A minibinder against a bacterial PD-(D/E)XK nuclease

A tryptophan near the end of the target's chain offered a broad aromatic face to an approaching binder. It belonged to a site built mostly of strands, where valines, methionines and phenylalanines lay alongside a few charged and polar side chains. The target was a bacterial protein of the PD-(D/E)XK nuclease superfamily, and its partner was a 75-residue minibinder. Nothing was tested in an assay; all structures and effects on binding were a model's predictions.

Target sequence: MVAASGVKVQSEVLTSRGRIDLVVMTAHTTWIMEFKCGQSAEAGLRQIYEKGYADRYRGLGKKLMLMGIGFDSGKRCVSGWRMEATNDGNGHK

Starting binder sequence: EPPLPLRFQGDPGTRKGRIVAALEALLMILFRKAGIPAAELDRVLAELVARAERESVAELIRFFLRVIQRYLPAQ

Predicted structure:
Amino acid sequence: MVAASGVKVQSEVLTSRGRIDLVVMTAHTTWIMEFKCGQSAEAGLRQIYEKGYADRYRGLGKKLMLMGIGFDSGKRCVSGWRMEATNDGNGHK
Amino acid sequence: EPPLPLRFQGDPGTRKGRIVAALEALLMILFRKAGIPAAELDRVLAELVARAERESVAELIRFFLRVIQRYLPAQ
């Protein structure tokens, strides 16, 4: 894990409900990301919501960006992505 | 959204390949969203891939952080 003043990146973050693939914390935003090989970006985003991965990052005064990313390993490409902003206003944009 | 070709030859199913693919995707999405010219994105992605051939995950993350601070300070 690499940390700088106010900026941090963590991979494979363990929680009681599962493992977060990647978390990026910048000065103003926390990005929570799930990657799916052979599944949709929507499945990744759904997992972030269903496992409550954002809960530990709320209340820190930063925007929360939730992102699901689909990979096609056979084609070596990002097959799709979904990104949703959420905040203390209960996840509405 | 159309598929985005990955430049790094590592398998996204491996840990390092997964991290590099994630960093590529995030850079492509964030730079496009911020309106940064495609030439700048191309330059940054080429450097990421070159570093990925020789550097550890920790070193790649430090590079990524420098890129974010330089190009996306409002993030």

In the starting complex, the binder's N-terminal loop ran along target residues R76 to W81 and made backbone hydrogen bonds there. Helix 1 covered target W31, M33, F35, M67, I69 and F71, while helix 3 rested on target V7, V9 and V24. Each trial introduced mutations into the best design so far, called the parent, and was compared with it.

Trial 1 made I19K/A58V. Binder I19, in helix 1, had only grazed target S11 and L22, and A58, in helix 3, had no lasting contact. Computed binding was about unchanged, and the parent was kept. The new lysine packed against target S11 and formed a salt bridge with E12, but binder R15 lost its own bridge to that glutamate. One ion pair had apparently replaced another, while V58 made no steady contact.

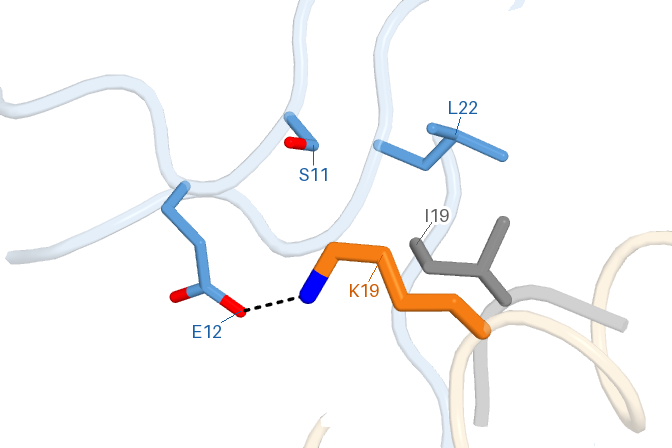
I19K beside target S11, E12 and L22, with the old side chain gray, the new one orange and target residues blue. Throughout, dashed lines are the polar contacts of just the one model drawn; the text counts only contacts that most of the models share.

Trial 2 tested L6V/Q69V. In the N-terminal loop, L6 had lain against target R76, C77 and V78 and shared a backbone hydrogen bond with R76; Q69, in helix 3, had brushed target V7. The variant was a poorer predicted binder and was dropped. It could not be placed reliably on the target. A shorter, branched valine may have failed to fill the leucine's space, although the two mutations were not separated.

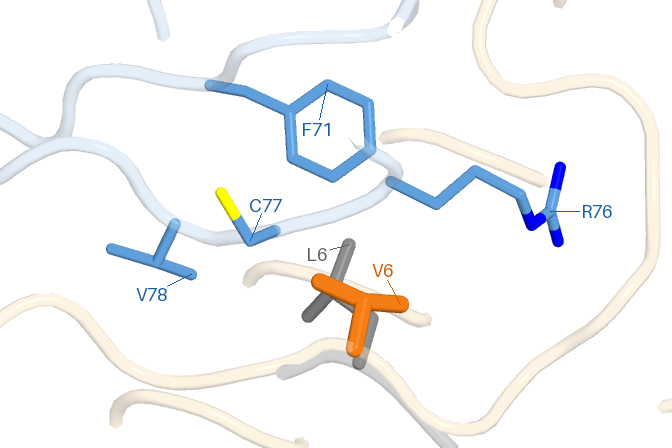
L6V with target F71, R76, C77 and V78.

In trial 3, Q9L/P12D changed two loop residues. Q9 had made marginal contact with target R76, and P12 had rested on target F71. The pair was predicted to destabilize the complex and was not retained. No dependable binding geometry emerged. Replacing a rigid, nonpolar ring with a carboxylate next to a phenylalanine was one plausible cost.

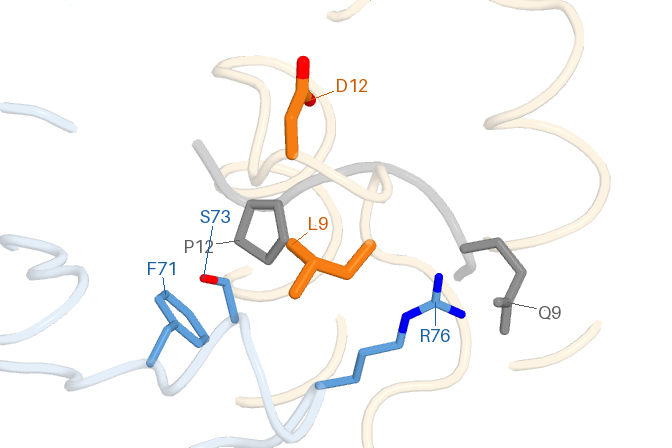
Q9L/P12D near target F71, S73 and R76.

Trial 4 altered helix 1 with R15W/I29A. R15 had formed a salt bridge with target E12, and I29 had packed against target M67 and W81. Computed binding went down, so the parent stood. The variant's position was uncertain, but tryptophan could not supply the charge and alanine could not supply the bulk, and either loss might have been responsible.

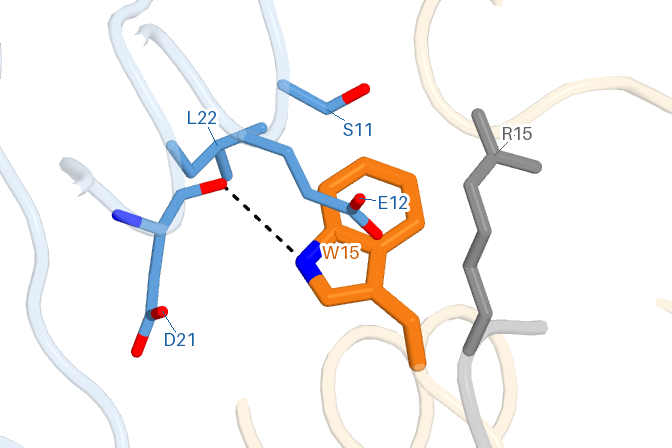
R15W with target S11, E12, D21 and L22.

Trial 5, L6V/I61F, shortened the leucine that lay on target R76, C77 and V78 and enlarged a helix 3 residue that touched target V9. The variant was inferior by the score and was set aside. Its contacts could not be assigned with confidence. Both variants containing V6 had fallen behind, which cast suspicion on the valine without isolating it.

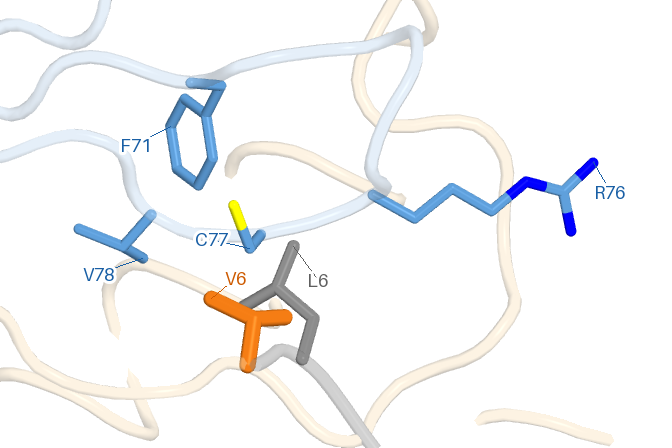
L6V, from the L6V/I61F variant, beside target F71, R76, C77 and V78.

Trial 6 made E1V/L30F. The terminal E1 had lain on target W81, and L30, in helix 1, on target W31. The pair was computed to be roughly neutral and was not adopted. Both replacements kept those partners, while contacts from binder P12 to target F71 and binder F64 to target V24 disappeared. Extra nonpolar surface at these positions seemed to offer no net advantage.

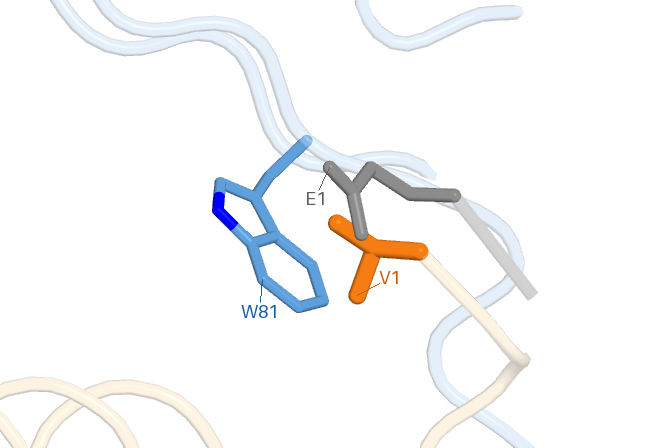
E1V next to target W81.

Trial 7 introduced A25K alone, at a helix 1 position whose methyl group had sat against target I69. The mutation was computed to be strongly unfavorable and was discarded. No reliable complex was obtained. The likely explanation was that the helix approached the hydrophobic surface too closely here to admit a long side chain or keep its charge in water.

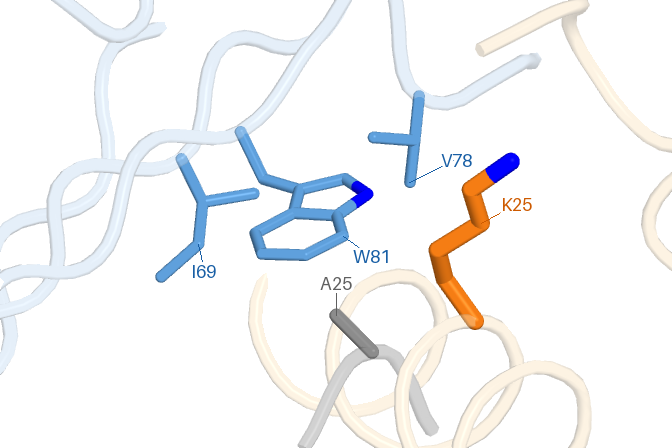
A25K among target I69, V78 and W81.

Trial 8 combined E1Q/I61E, at residues that had packed against target W81 and V9, respectively. Computed binding went up sharply, and the variant became the parent. Q1 kept its packing and added hydrogen bonds to target W81, including its backbone. E61 stayed on target V9 and hydrogen-bonded to the backbone and side chain of S11, while binder L6 lost its contact with target V78. Each new side chain may have helped by combining a stem that packed with a tip that found a polar partner, but their shares were unresolved.

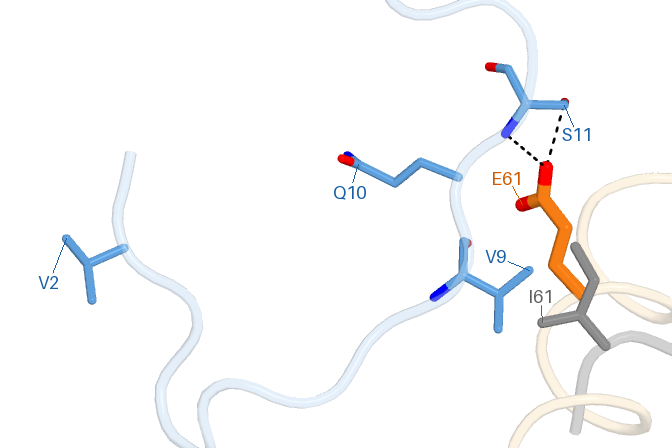
I61E with target V2, V9, Q10 and S11.

Trial 9 applied Q9D/E61Q to this parent. The backbone of binder Q9 had hydrogen-bonded to target R76, and E61 had engaged target V9 and S11. The variant was about equal by the score, leaving the parent in place. D9 scarcely reached target R76, and Q61 retained only the packing on V9. Unless the mutations offset each other, neither the charge at position 61 nor its bonds to target S11 appeared essential.

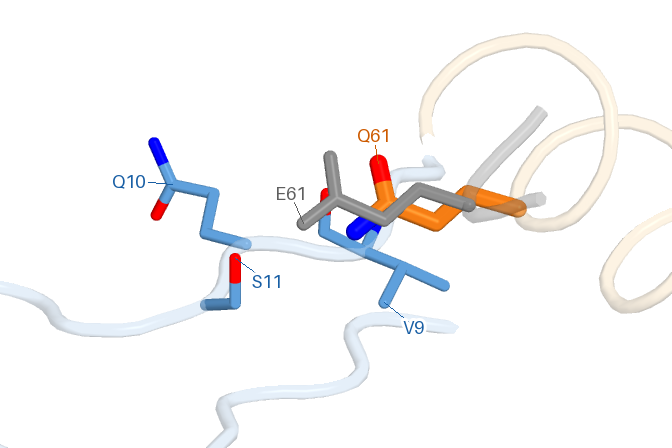
E61Q beside target V9, Q10 and S11.

In trial 10, F8D/R15K replaced a loop phenylalanine whose backbone had bonded to target R76, along with the arginine paired with target E12. The result was a far poorer predicted binder, which was dropped. It had no well-defined placement on the target. Since lysine preserved the positive charge, the aromatic-to-acidic exchange was the more drastic chemistry, though either could have contributed.

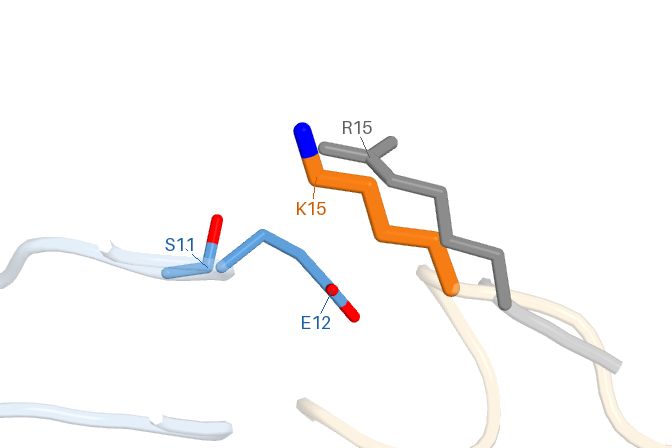
R15K near target S11 and E12.

Trial 11 tested R18N/A74L. In helix 1, R18 had bridged to target E12 and D21 and packed against F35, despite lying near the positive target R19. A74, in the C-terminal loop, had lightly touched target H28. The pair was computed to be unfavorable and was not kept. N18 still met target F35 but made no salt bridges, and L74 remained marginal. The lost ion pairs were the likelier cause.

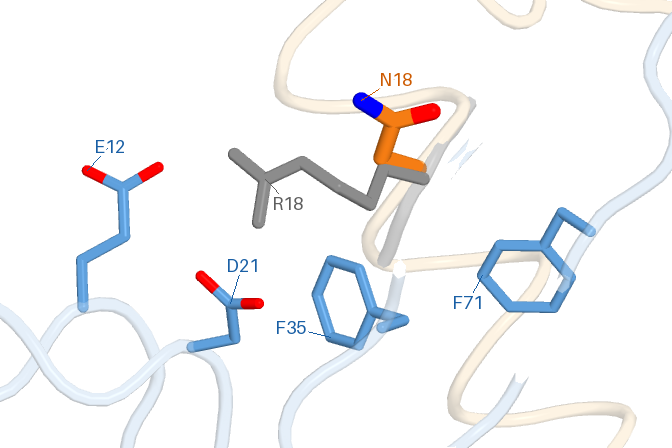
R18N with target E12, D21, F35 and F71.

Trial 12 made the single mutation F8E, where the parent's contact had been a backbone hydrogen bond to target R76. It was predicted to destabilize the complex greatly, and the parent remained. The variant's binding mode was uncertain. That contact did not explain the result, since glutamate has the same backbone. The ring may have supported the loop's shape, or an acid may have been poorly tolerated there; both readings also fitted F8D/R15K.

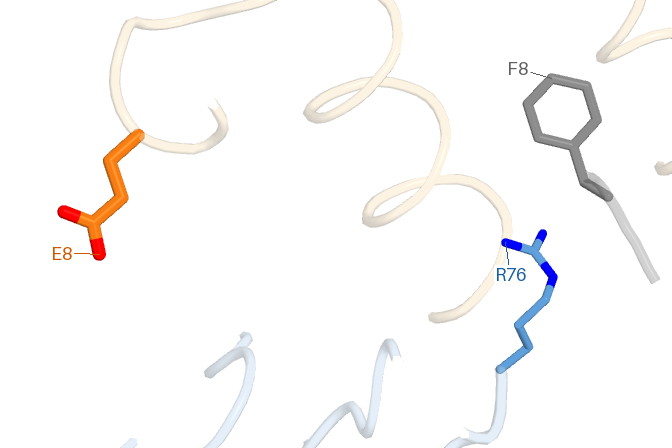
F8E beside target R76, with the variant laid onto the parent's pose.

Trial 13 introduced two acids through Q9E/R18D. Q9 had bonded through its backbone to target R76, and R18 had contacted target E12, D21 and F35. Computed binding went down, and neither mutation was carried forward. E9 preserved the backbone bond and D18 still touched target F35, but the salt bridges were gone. As with N18, this suggested that the target's acidic pair favored a positive neighbor.

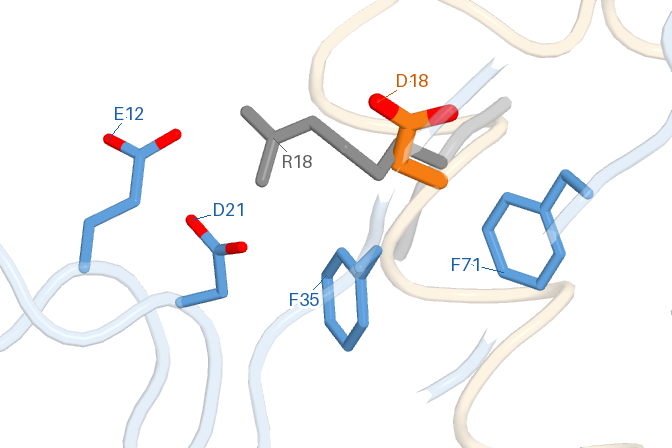
R18D among target E12, D21, F35 and F71.

Trial 14 made A22R in helix 1, where the alanine had rested on target F35. The mutation was predicted to stabilize the complex greatly and gave the new parent. R22 packed against target D21 and F35 and formed salt bridges with E12 and D21. Binder A25, I29 and R32 gained contacts with target F71, I69 and W81, respectively, while binder R18 left target F35 and binder E61 lost its bond to the target S11 backbone. A long side chain with a polar end probably filled space that alanine had left open and helped seat the helix.

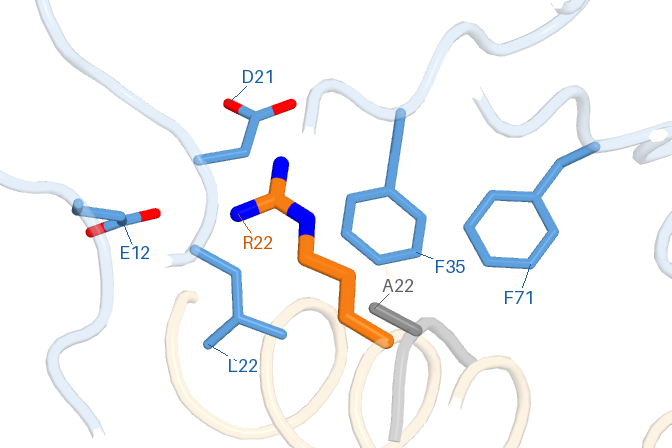
A22R with target E12, D21, L22, F35 and F71.

Trial 15 trimmed two leucines with L26A/L65A. L26, in helix 1, had touched target M33 and M67, and L65, in helix 3, had touched target V7, K8 and V9. The variant was superior by the score, and both mutations were carried forward. A26 kept only target M33 and A65 only target V7. However, binder K33 now reached target W31, binder I68 reached target V7, and E61 regained its bond to the target S11 backbone, though binder R18 lost its bridge to target E12. Smaller side chains may have let the helices settle better, but neither mutation was tested alone.

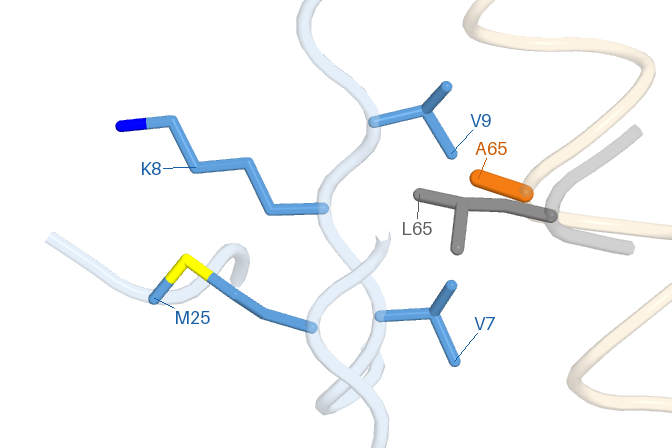
L65A beside target V7, K8, V9 and M25.

Trial 16 examined R22Q, replacing the arginine that had paired with target E12 and D21 and lain against D21 and F35. Predicted binding stayed about level, and R22 was retained. Glutamine kept both packing contacts without the salt bridges, and binder R18 resumed its bridge to target E12. Position 22 therefore seemed to need reach more than charge, at least with another arginine close by.

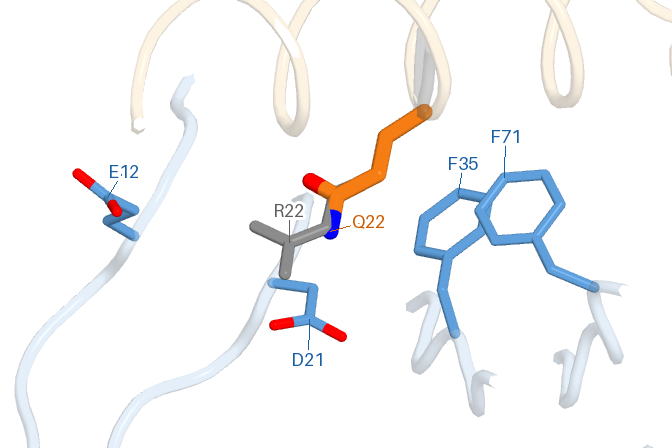
R22Q near target E12, D21, F35 and F71.

Trial 17 exchanged isomers through L4I/I68L. Loop residue L4 had shared a backbone hydrogen bond with target V78 and packed against V78 and W81; I68, in helix 3, had touched target V7. The variant was a comparable predicted binder and did not replace the parent. I4 kept the hydrogen bond and the W81 contact, while L68 spread across target V7, V24 and T26. Among other shifts, binder F64 lost target V24 and binder Q69 lost a bond to target S5, so gains and losses apparently balanced.

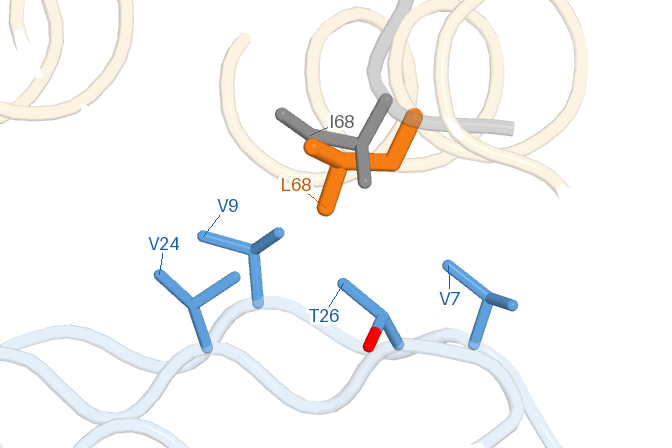
I68L with target V7, V9, V24 and T26.

Trial 18 made L6D. The leucine had packed against target F71, R76 and C77 while pairing its backbone with R76. The mutation was computed to be unfavorable and was not adopted. D6 only skimmed target R76, C77 and V78, and the backbone bond was lost. Binder F8 moved onto target F71, R76 and C77, but binder Q1 and P3 lost their hold on target W81 and C77. Together with the valine variants, this suggested that leucine's size and nonpolar shape anchored the loop.

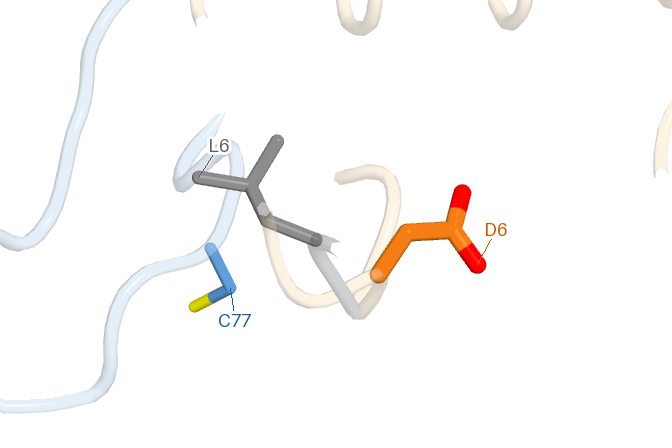
L6D beside target C77, with the parent laid onto the variant's pose.

The best design was the one from trial 15. It carried E1Q/A22R/L26A/I61E/L65A relative to the start, was a far better predicted binder, and had a confidently modelled interface.

Final binder sequence: QPPLPLRFQGDPGTRKGRIVARLEAALMILFRKAGIPAAELDRVLAELVARAERESVAELERFFARVIQRYLPAQ

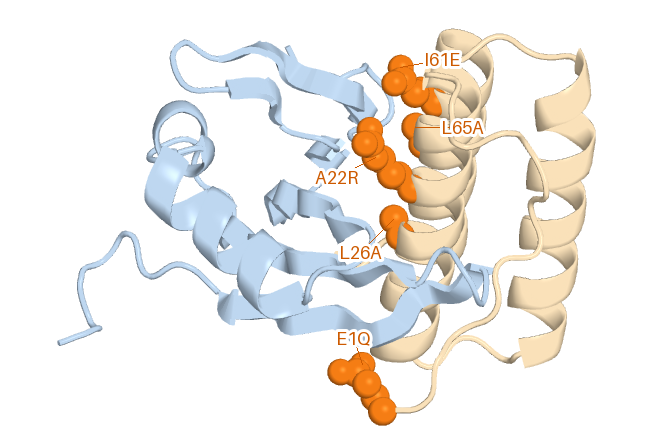
The whole final complex, with the target pale blue, the binder pale orange and the side chains that differ from the start shown as orange spheres.

The predictions favored a binder that laid a loop along target R76 to W81 and two helices across the neighboring strands. In the loop, they favored backbone hydrogen bonds from positions 4 and 6, leucine at 6 and phenylalanine at 8. Over the hydrophobic surface, the preferred binder had alanine at 25, larger nonpolar residues at 29 and 30, and alanines at 26 and 65, the latter judged as a pair. Near target E12, D21 and F35, the predictions favored a long polar side chain at binder position 22, either arginine or glutamine, with arginines retained at 15 and 18, although those two were only changed alongside other mutations. Glutamine at binder position 1, together with glutamate or glutamine at 61, suited the contacts with target W81 and V9. The clearest things to avoid, by these predictions, were acids at binder positions 6 and 8 and lysine at 25, followed on less direct evidence by valine at 6 and the removal of positive charge facing the target's acidic pair with nothing to take its place.